Q: The target is replication restart protein PriB: MVTTNRLVLSGTVCKTPVRKVSPSGIPHCQFVLEHRSTQQEAGFSRQTWCRMPIVVSGQQSQALTHSITVGSQLTVEGFISCHQGRNGLNKLVLHAEQIEFIDSGD

The starting binder is a nanobody, numbered sequentially along its chain: EVQLLESGGGEVQPGGSLRLSCAASGFTFSRNSMSWYRQAPGKQREWVSYIDIVGSTLYAESVKGRFTISRDNAKNTLYLQMSSLRAEDTAVYYCAKGPLFTRRPPDESRVSVWGQGTLVTVKP

Predicted starting complex, target first:
């Protein structure tokens, strides 16, 4: 039936979003979300961090180039997939299905 | 603080038309995507339509082709033009801030501010 593949991540944009067009002609916007938090694990506090590549596909991605800059604080929900990078190493990418600003100040 | 004021509801015959308005304040309207929701008697609130900051739109399947969402950034106003109205469209209609980007219906539980709404009644 449904195989769950859903990640929700909050963070700060740490690289300027770029627009690209896939080989099939689909526009997309790419950026990187840096997450930092303190989580409780086995009764102790653990500081965590990661930099997650985000891709937003489709014509709606054009709106993001007007609203997202380095420093924007976002929550991104979507599914993850591995992609082979230019150096042959796999990288994990979050394919966005929904994006919200964390604060109302922009 | 965010404030949303819906208006334009009323009674209408089946097949009729109404235009709803939502006056927004307390945030930069032009930098925010917006949605319409509705709540029929005895039912949970459901998403109706969404418009992003550059005018791209999404519609619930039940209203596609009959409703048109639009916005006027100079007036800080969101609109919903409803046509071919049916009895099942009877509900209180609400506007809300939407996510910056969405590919799917936004979850109404993520809405932080609701107004009083505007009642649309389609006569049997």
């Amino acid at each position: 039936m449904v195989t769950t593949n859903r990640l929700v991540l909050s963070g700060t944009v740490c690289k300027t979003p770029v627009r690209k067009v896939s080989p099939s002609g689909i526009p997309h916007c790419q950026f990187v979300l840096e997450h930092r938090s303190t989580q409780q694990e086995a009764g102790f506090s653990r500081q965590t961090w990661c930099r997650m590549p985000i891709v937003v596909s489709g014509q709606q991605s054009q709106a993001l180039t007007h609203s997202i800059t380095v420093g924007s604080q976002l929550t991104v929900e979507g599914f993850i997939s591995c992609h082979q990078g230019r150096n042959g190493l796999n990288k994990l990418v979050l394919h966005a299905e929904q994006i919200e600003f964390i604060d109302s100040g922009d | 603080e965010v404030q949303l004021l819906e208006s334009g509801g009323g009674e209408v015959q089946p097949g009729g038309s109404l235009r709803l308005s939502c006056a927004a304040s307390g945030f930069t309207f032009s930098r925010n995507s917006m949605s319409w929701y509705r709540q029929a008697p005895g039912k949970q609130r459901e998403w109706v339509s969404y418009i992003d900051i550059v005018g791209s739109t999404l519609y619930a399947e039940s209203v596609k082709g009959r409703f048109t969402i639009s916005r006027d950034n100079a007036k800080n106003t969101l609109y919903l033009q409803m046509s071919s109205l049916r009895a099942e469209d009877t509900a209180v209609y609400y506007c809300a801030k939407g996510p910056l980007f969405t590919r799917r219906p936004p979850d109404e539980s993520r809405v932080s501010v609701w107004g009083q709404g505007t009642l649309v009644t389609v006569k049997p």

A: All the structures and outcomes here are computed predictions rather than measurements, and real binding may differ.

Q: T102S+R103G edits the binder's CDR3 loop, where Thr102 hydrogen-bonds to target Gln60 and Gln98, and Arg103 to the backbones of target Ser57 and Glu97. Is this variant an improvement over the start?

A: No, it's a predicted step backward, so the start stands. Gly103 keeps the backbone bond to Glu97, but the other hydrogen bonds go. The smaller residues probably hold the loop less firmly, though neither edit can be blamed alone.

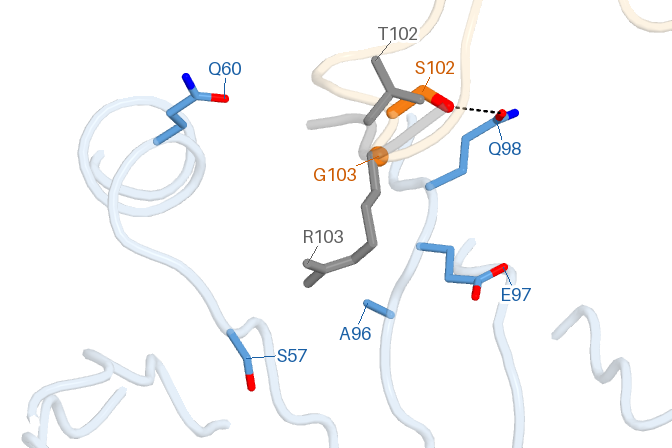
T102S+R103G near target Ser57, Gln60, Glu97 and Gln98, with old side chains gray, new ones orange and target residues blue. Only one of the repeated predictions is pictured each time, with dashes for its possible hydrogen bonds; the description keeps to bonds found in a majority of the models.

Q: L100F+F101L swaps two neighbors. Binder Leu100 lies against target Leu64, Ser67, Ile68, Ile99 and Phe101, while the binder's own Phe101 meets target Val56, Gln60, Glu97 and Ile99. Does this variant retain less affinity?

A: No, it's predicted to hold more and becomes the best design so far. The binder shifts, with Phe100 covering the same patch and Leu101 touching target Leu64 and Ile99. Both keep their backbone bonds to Ile99, and binder Arg31 and Val54 gain contacts. Together, the swapped side chains may fit this largely hydrophobic surface better.

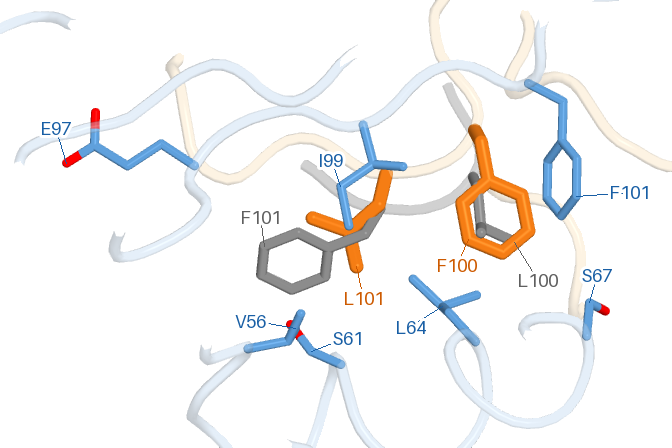
L100F+F101L among target Val56, Leu64, Ser67, Ile99 and Phe101.

Q: Binder Pro99 rests against target Gln98 and Glu100. What is the net effect of P99N?

A: A large net loss in predicted binding, with no reliable placement on the target. Proline's ring restricts the backbone, which may set up the next two residues to pair with the target's strand. Pro99 stays.

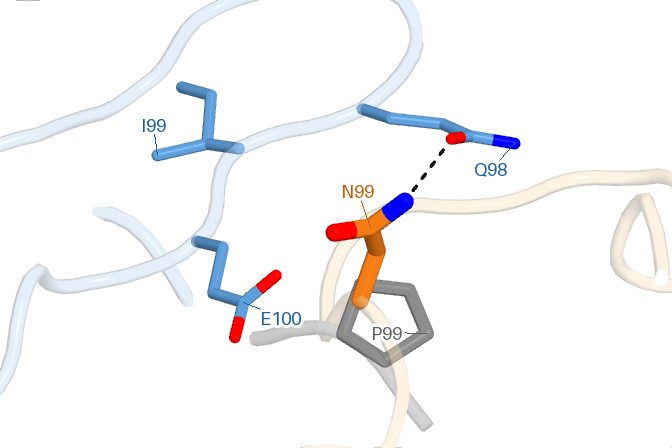
P99N beside target Gln98, Ile99 and Glu100.

Q: Binder Arg104 forms salt bridges with target Glu77 and Glu97, close to target Arg6. Tell me plainly whether R104E helps or harms.

A: It harms predicted binding badly, and no convincing complex forms. The likely cause is repulsion from the two glutamates, which outweighs any attraction to Arg6.

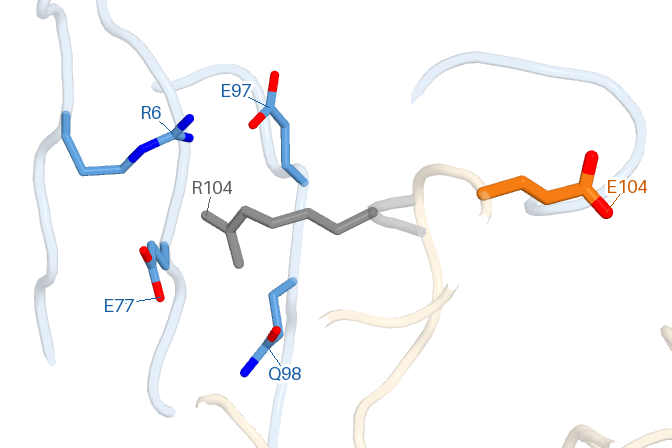
R104E laid onto the earlier design's pose, near target Arg6, Glu77 and Glu97.

Q: Binder Arg103 still bonds to the backbones of target Ser57 and Glu97. Rate R103Y as positive, negative or null for affinity.

A: Null, most likely, in the predictions, so arginine stays. Tyr103 keeps both bonds, adds one to target Ser61, and leans on Ser61 and Glu97. This suggests that reach and hydrogen bonding matter more here than positive charge.

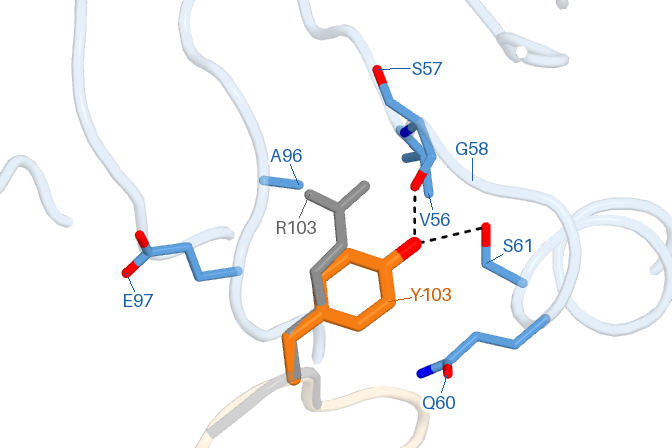
R103Y with target Ser57, Ser61 and Glu97.

Q: In CDR1, binder Arg31 lies against target Phe101. Is R31L an improvement over the best design so far?

A: No, it's predicted to be on par and isn't kept. Leu31 touches the same ring, so its hydrocarbon presumably stands in for arginine's nonpolar stem.

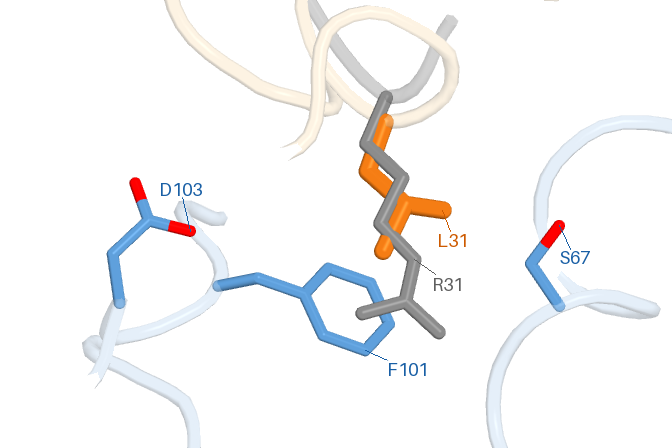
R31L near target Ser67, Phe101 and Asp103.

Q: Binder Thr102 now only grazes target Glu97 and Gln98. Does the T102E variant retain less affinity?

A: Yes, it's expected to retain less. Glu102 makes just as little contact, and binder Arg104 loses both salt bridges, although binder Arg103 gains one with Glu97. An added negative charge beside this acidic patch may disturb how the loop's arginines pair.

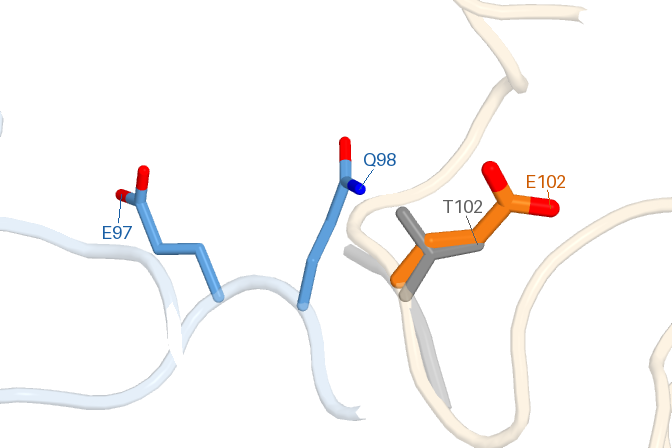
T102E beside target Glu97 and Gln98.

Q: Binder Leu101 nestles against target Leu64 and Ile99. What is the net effect of L101D?

A: A large computed loss, leaving the binder without a dependable position. Aspartate probably pays heavily for shedding water to sit against two hydrophobic side chains.

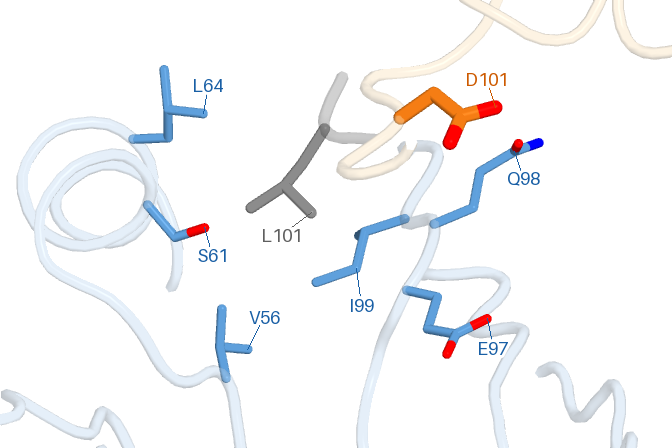
L101D laid onto the earlier design's pose, near target Val56, Leu64 and Ile99.

Q: L101F+R103P replaces that same leucine and the arginine bonded to target Ser57 and Glu97. Does it help or harm?

A: It harms modelled binding severely. Binder Phe101 touches target Val56, Leu64, Glu97 and Ile99, but Pro103 makes neither of arginine's hydrogen bonds, and binder Arg104 loses its salt bridges. Proline lacks a backbone NH to donate, a plausible cause, though the pair doesn't isolate it.

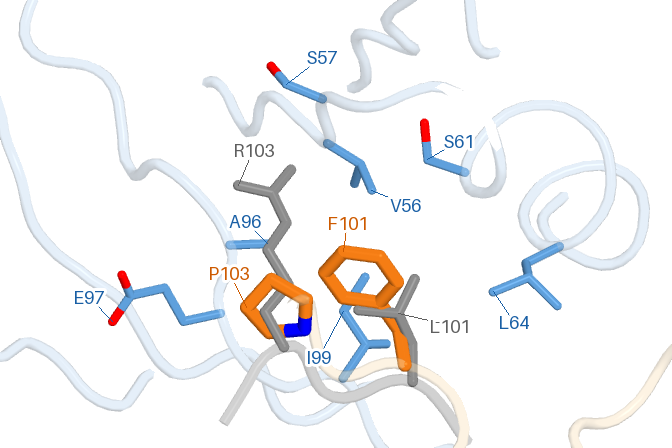
L101F+R103P among target Val56, Ser57, Leu64, Glu97 and Ile99.

Q: L101G removes the binder side chain that meets target Leu64 and Ile99. How do you rate it for affinity?

A: Strongly negative, by prediction, with no clear binding arrangement. Glycine adds no charge, so along with L101D this suggests that the nonpolar bulk itself matters. It may also loosen the loop.

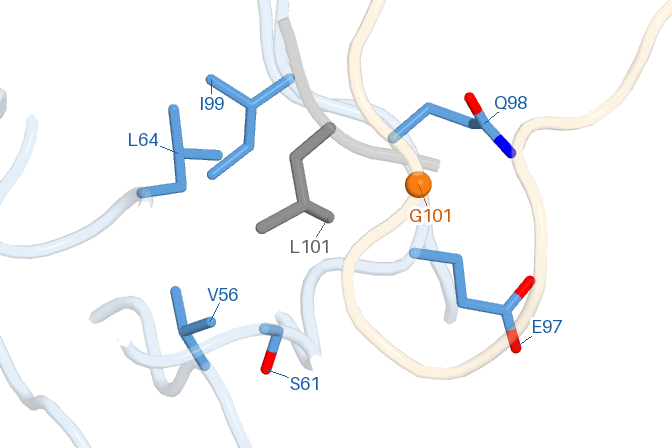
L101G near target Val56, Leu64 and Ile99.

Q: R103N changes the binder's link to the backbones of target Ser57 and Glu97. Is it an improvement?

A: No, it's a big predicted step backward, and the binder's placement becomes uncertain. Asparagine may be too short to reach Ser57 as arginine and tyrosine do. That doesn't explain why it fares worse than the variant containing Gly103.

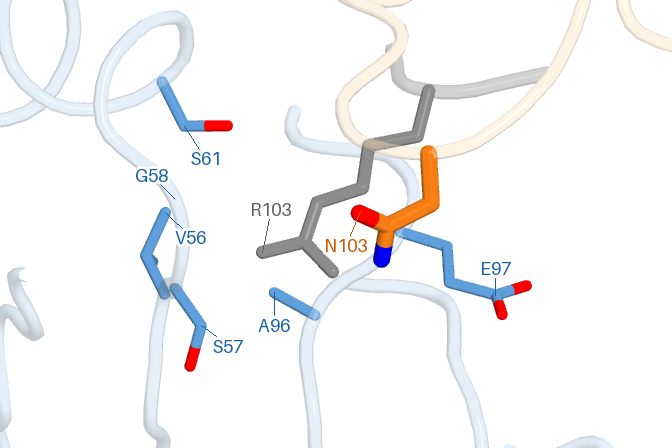
R103N with target Ser57, Ser61 and Glu97.

Q: In R31F+K97N, the old binder Arg31 touches target Phe101, while binder Lys97 has no lasting target contact. Does this variant retain less affinity?

A: Yes, far less is predicted, and no trustworthy complex emerges. Since position 31 tolerates leucine, Lys97 might matter as a support for CDR3, but a bulky Phe31 could also be responsible.

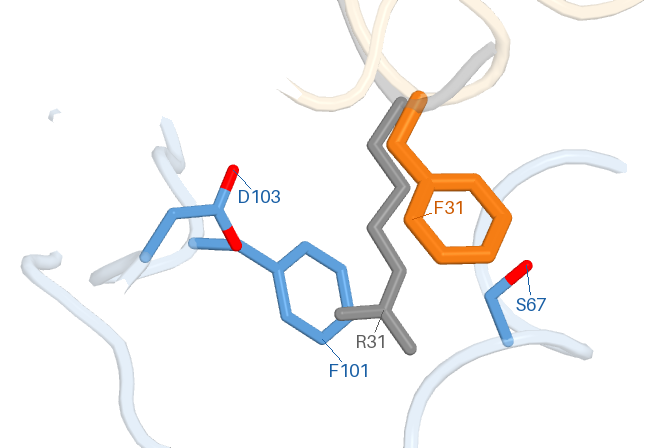
R31F, with the variant laid onto the earlier design's pose, near target Ser67, Phe101 and Asp103.

Q: R31K+F100W changes that Arg31 along with binder Phe100, which covers target Leu64, Ser67, Ile68, Ile99 and Phe101. What is the net effect?

A: A heavy net loss in expected binding, without a well-defined fit. Lysine is a conservative replacement, so tryptophan's size is the likelier problem, although the two effects can't be separated.

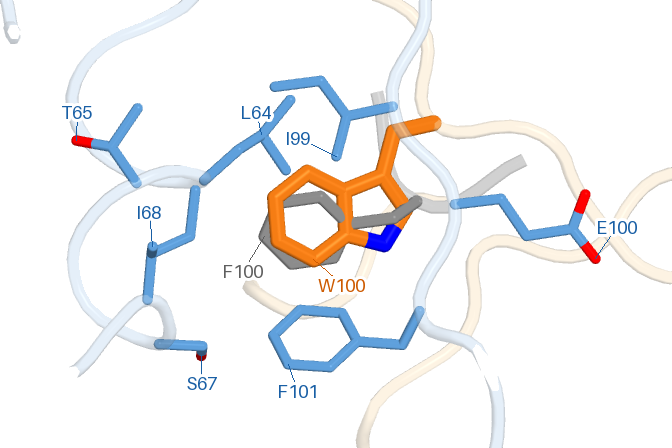
F100W among target Leu64, Ser67, Ile68, Ile99 and Phe101.

Q: F100V+L101F alters both binder residues that share target Leu64 and Ile99. Plainly, does it help or harm?

A: It harms predicted binding greatly. The backbone bonds survive, but Val100 reaches only target Ile99 and Phe101, while binder Phe101 meets target Val56, Gln60, Glu97 and Ile99. Both positions lose Leu64, as do binder Ile53 and Val54. Uncovering that helix residue probably contributes to the loss.

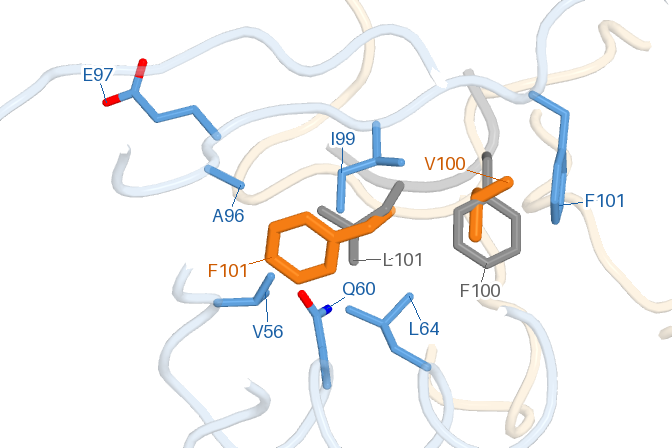
F100V+L101F near target Val56, Gln60, Leu64, Ile99 and Phe101.

Q: L101G+R104N replaces the leucine against target Leu64 and Ile99 and the arginine paired with target Glu77 and Glu97. Positive, negative or null?

A: Strongly negative in the predictions, with no settled position on the target. L101G does that by itself, so this says little about Asn104.

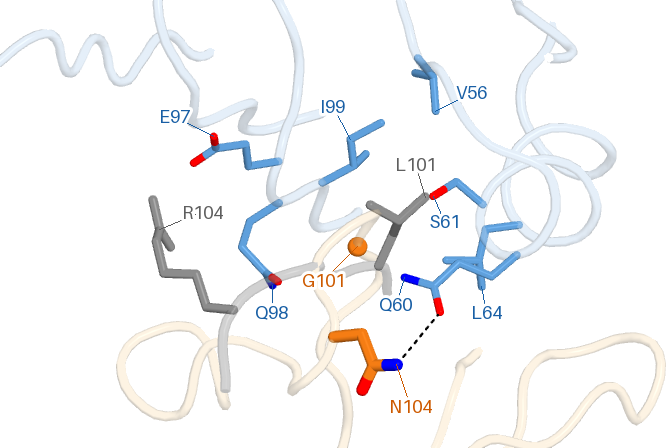
L101G+R104N with target Leu64, Glu97 and Ile99.

Q: Binder Pro106, in CDR3, makes no consistent contact with the target. Is P106K an improvement?

A: Yes, a predicted improvement, and it joins L100F+F101L in the best design so far. Lys106 has no regular partner either. Binder Arg110 gains a hydrogen bond to target Gln98, while binder Arg104 loses its bridge to target Glu97. These contacts don't clearly explain the gain, which may come from loop shape or charge.

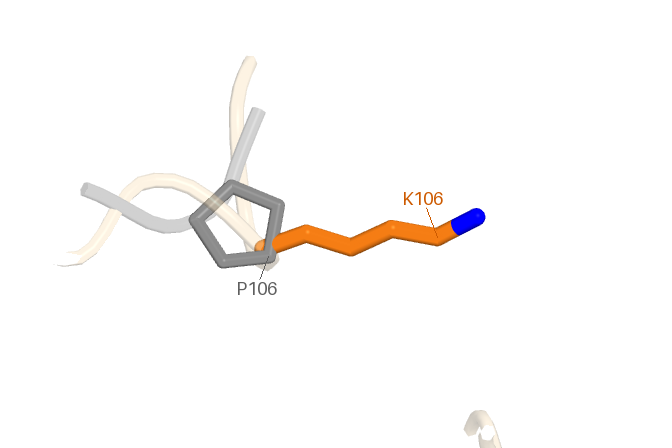
P106K, with no target residue close enough to be drawn.

Q: In CDR2, binder Ile53 sits against target Leu64. Does the I53T variant retain less affinity?

A: No, it's computed to hold more, and the edit is carried forward. Thr53 only brushes Leu64, so added contact isn't the explanation. A smaller, more polar residue may simply sit more comfortably beside the main hydrophobic contacts.

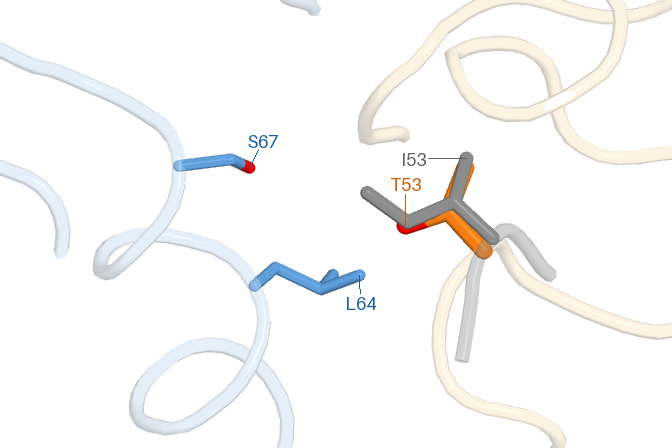
I53T beside target Leu64 and Ser67.

Q: Binder Phe100 now contacts target Leu64, Ile68, Ile99 and Phe101. What is the net effect of F100R?

A: A large net loss in predicted binding, so phenylalanine stays. Arg100 hydrogen-bonds to target Ser67 and the Leu64 backbone and keeps the Ile99 backbone bond, but its only packing partner is target Phe101. The polar bonds apparently can't repay the lost hydrophobic contact.

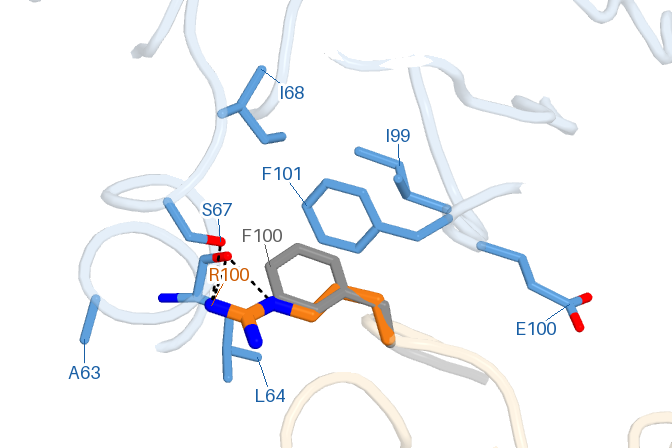
F100R among target Leu64, Ser67, Ile68, Ile99 and Phe101.

Q: Binder Phe27 skims target Asp103, and binder Arg31 rests on target Phe101. Rate F27I+R31H for affinity.

A: Most likely null, as modelled, and it isn't adopted. Ile27 has no stable target contact. His31 keeps target Phe101 and hydrogen-bonds to Asp103, which binder Thr28 also presses against. This edge of the interface seems to accept different contacts without rewarding them.

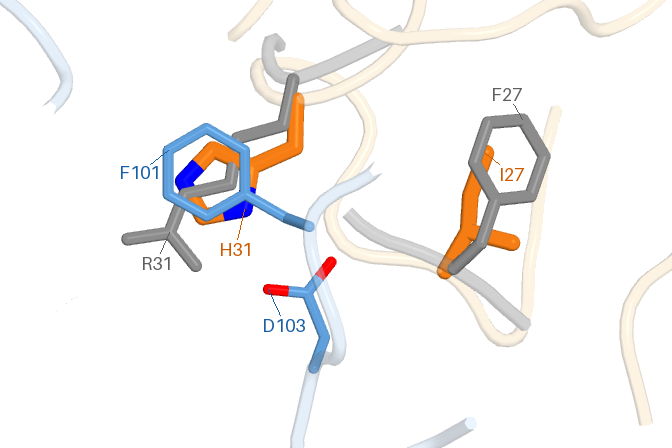
F27I+R31H near target Phe101 and Asp103.

Q: Which design is best overall?

A: I53T+L100F+F101L+P106K, which has a confidently modelled interface and is predicted to bind far better than the start: EVQLLESGGGEVQPGGSLRLSCAASGFTFSRNSMSWYRQAPGKQREWVSYIDTVGSTLYAESVKGRFTISRDNAKNTLYLQMSSLRAEDTAVYYCAKGPFLTRRPKDESRVSVWGQGTLVTVKP

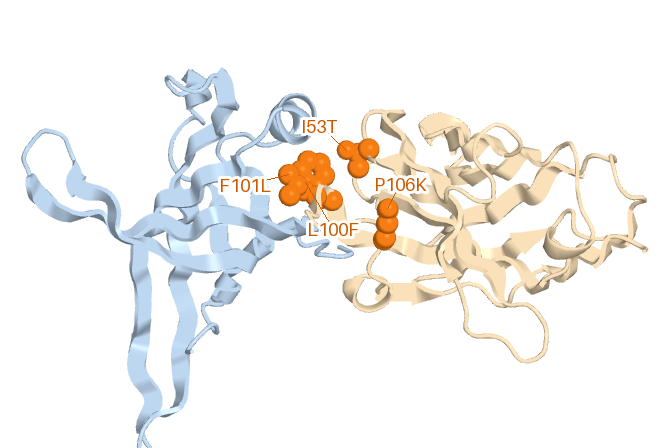
The final complex, with the target pale blue, the binder pale orange and the side chains of I53T+L100F+F101L+P106K as orange spheres.

Q: What does this target want from a binder?

A: The predictions favor a CDR3 that pairs its backbone with the target strand at Glu97 and Ile99 while covering the hydrophobic patch of target Leu64, Ile68, Ile99 and Phe101. Binder positions 99 to 101 form the core, with a rigid proline, then phenylalanine, then leucine. Position 103 suits a long hydrogen-bonding residue, arginine or tyrosine.

Near target Glu77 and Glu97, positive charge seems preferred, though the pairing varies: in the best design, binder Arg110 bridges to Glu77 in place of Arg104. Binder Thr53 and Lys106 are favored despite little direct contact, and position 31 can meet target Phe101 with several side chains.

The predictions argue against charge at binder positions 100 and 101, glycine at 101, asparagine at 99 or 103, and glutamate at 102 or 104. Valine or tryptophan at 100 and glycine or proline at 103 also look unfavorable, though that evidence comes only from paired edits.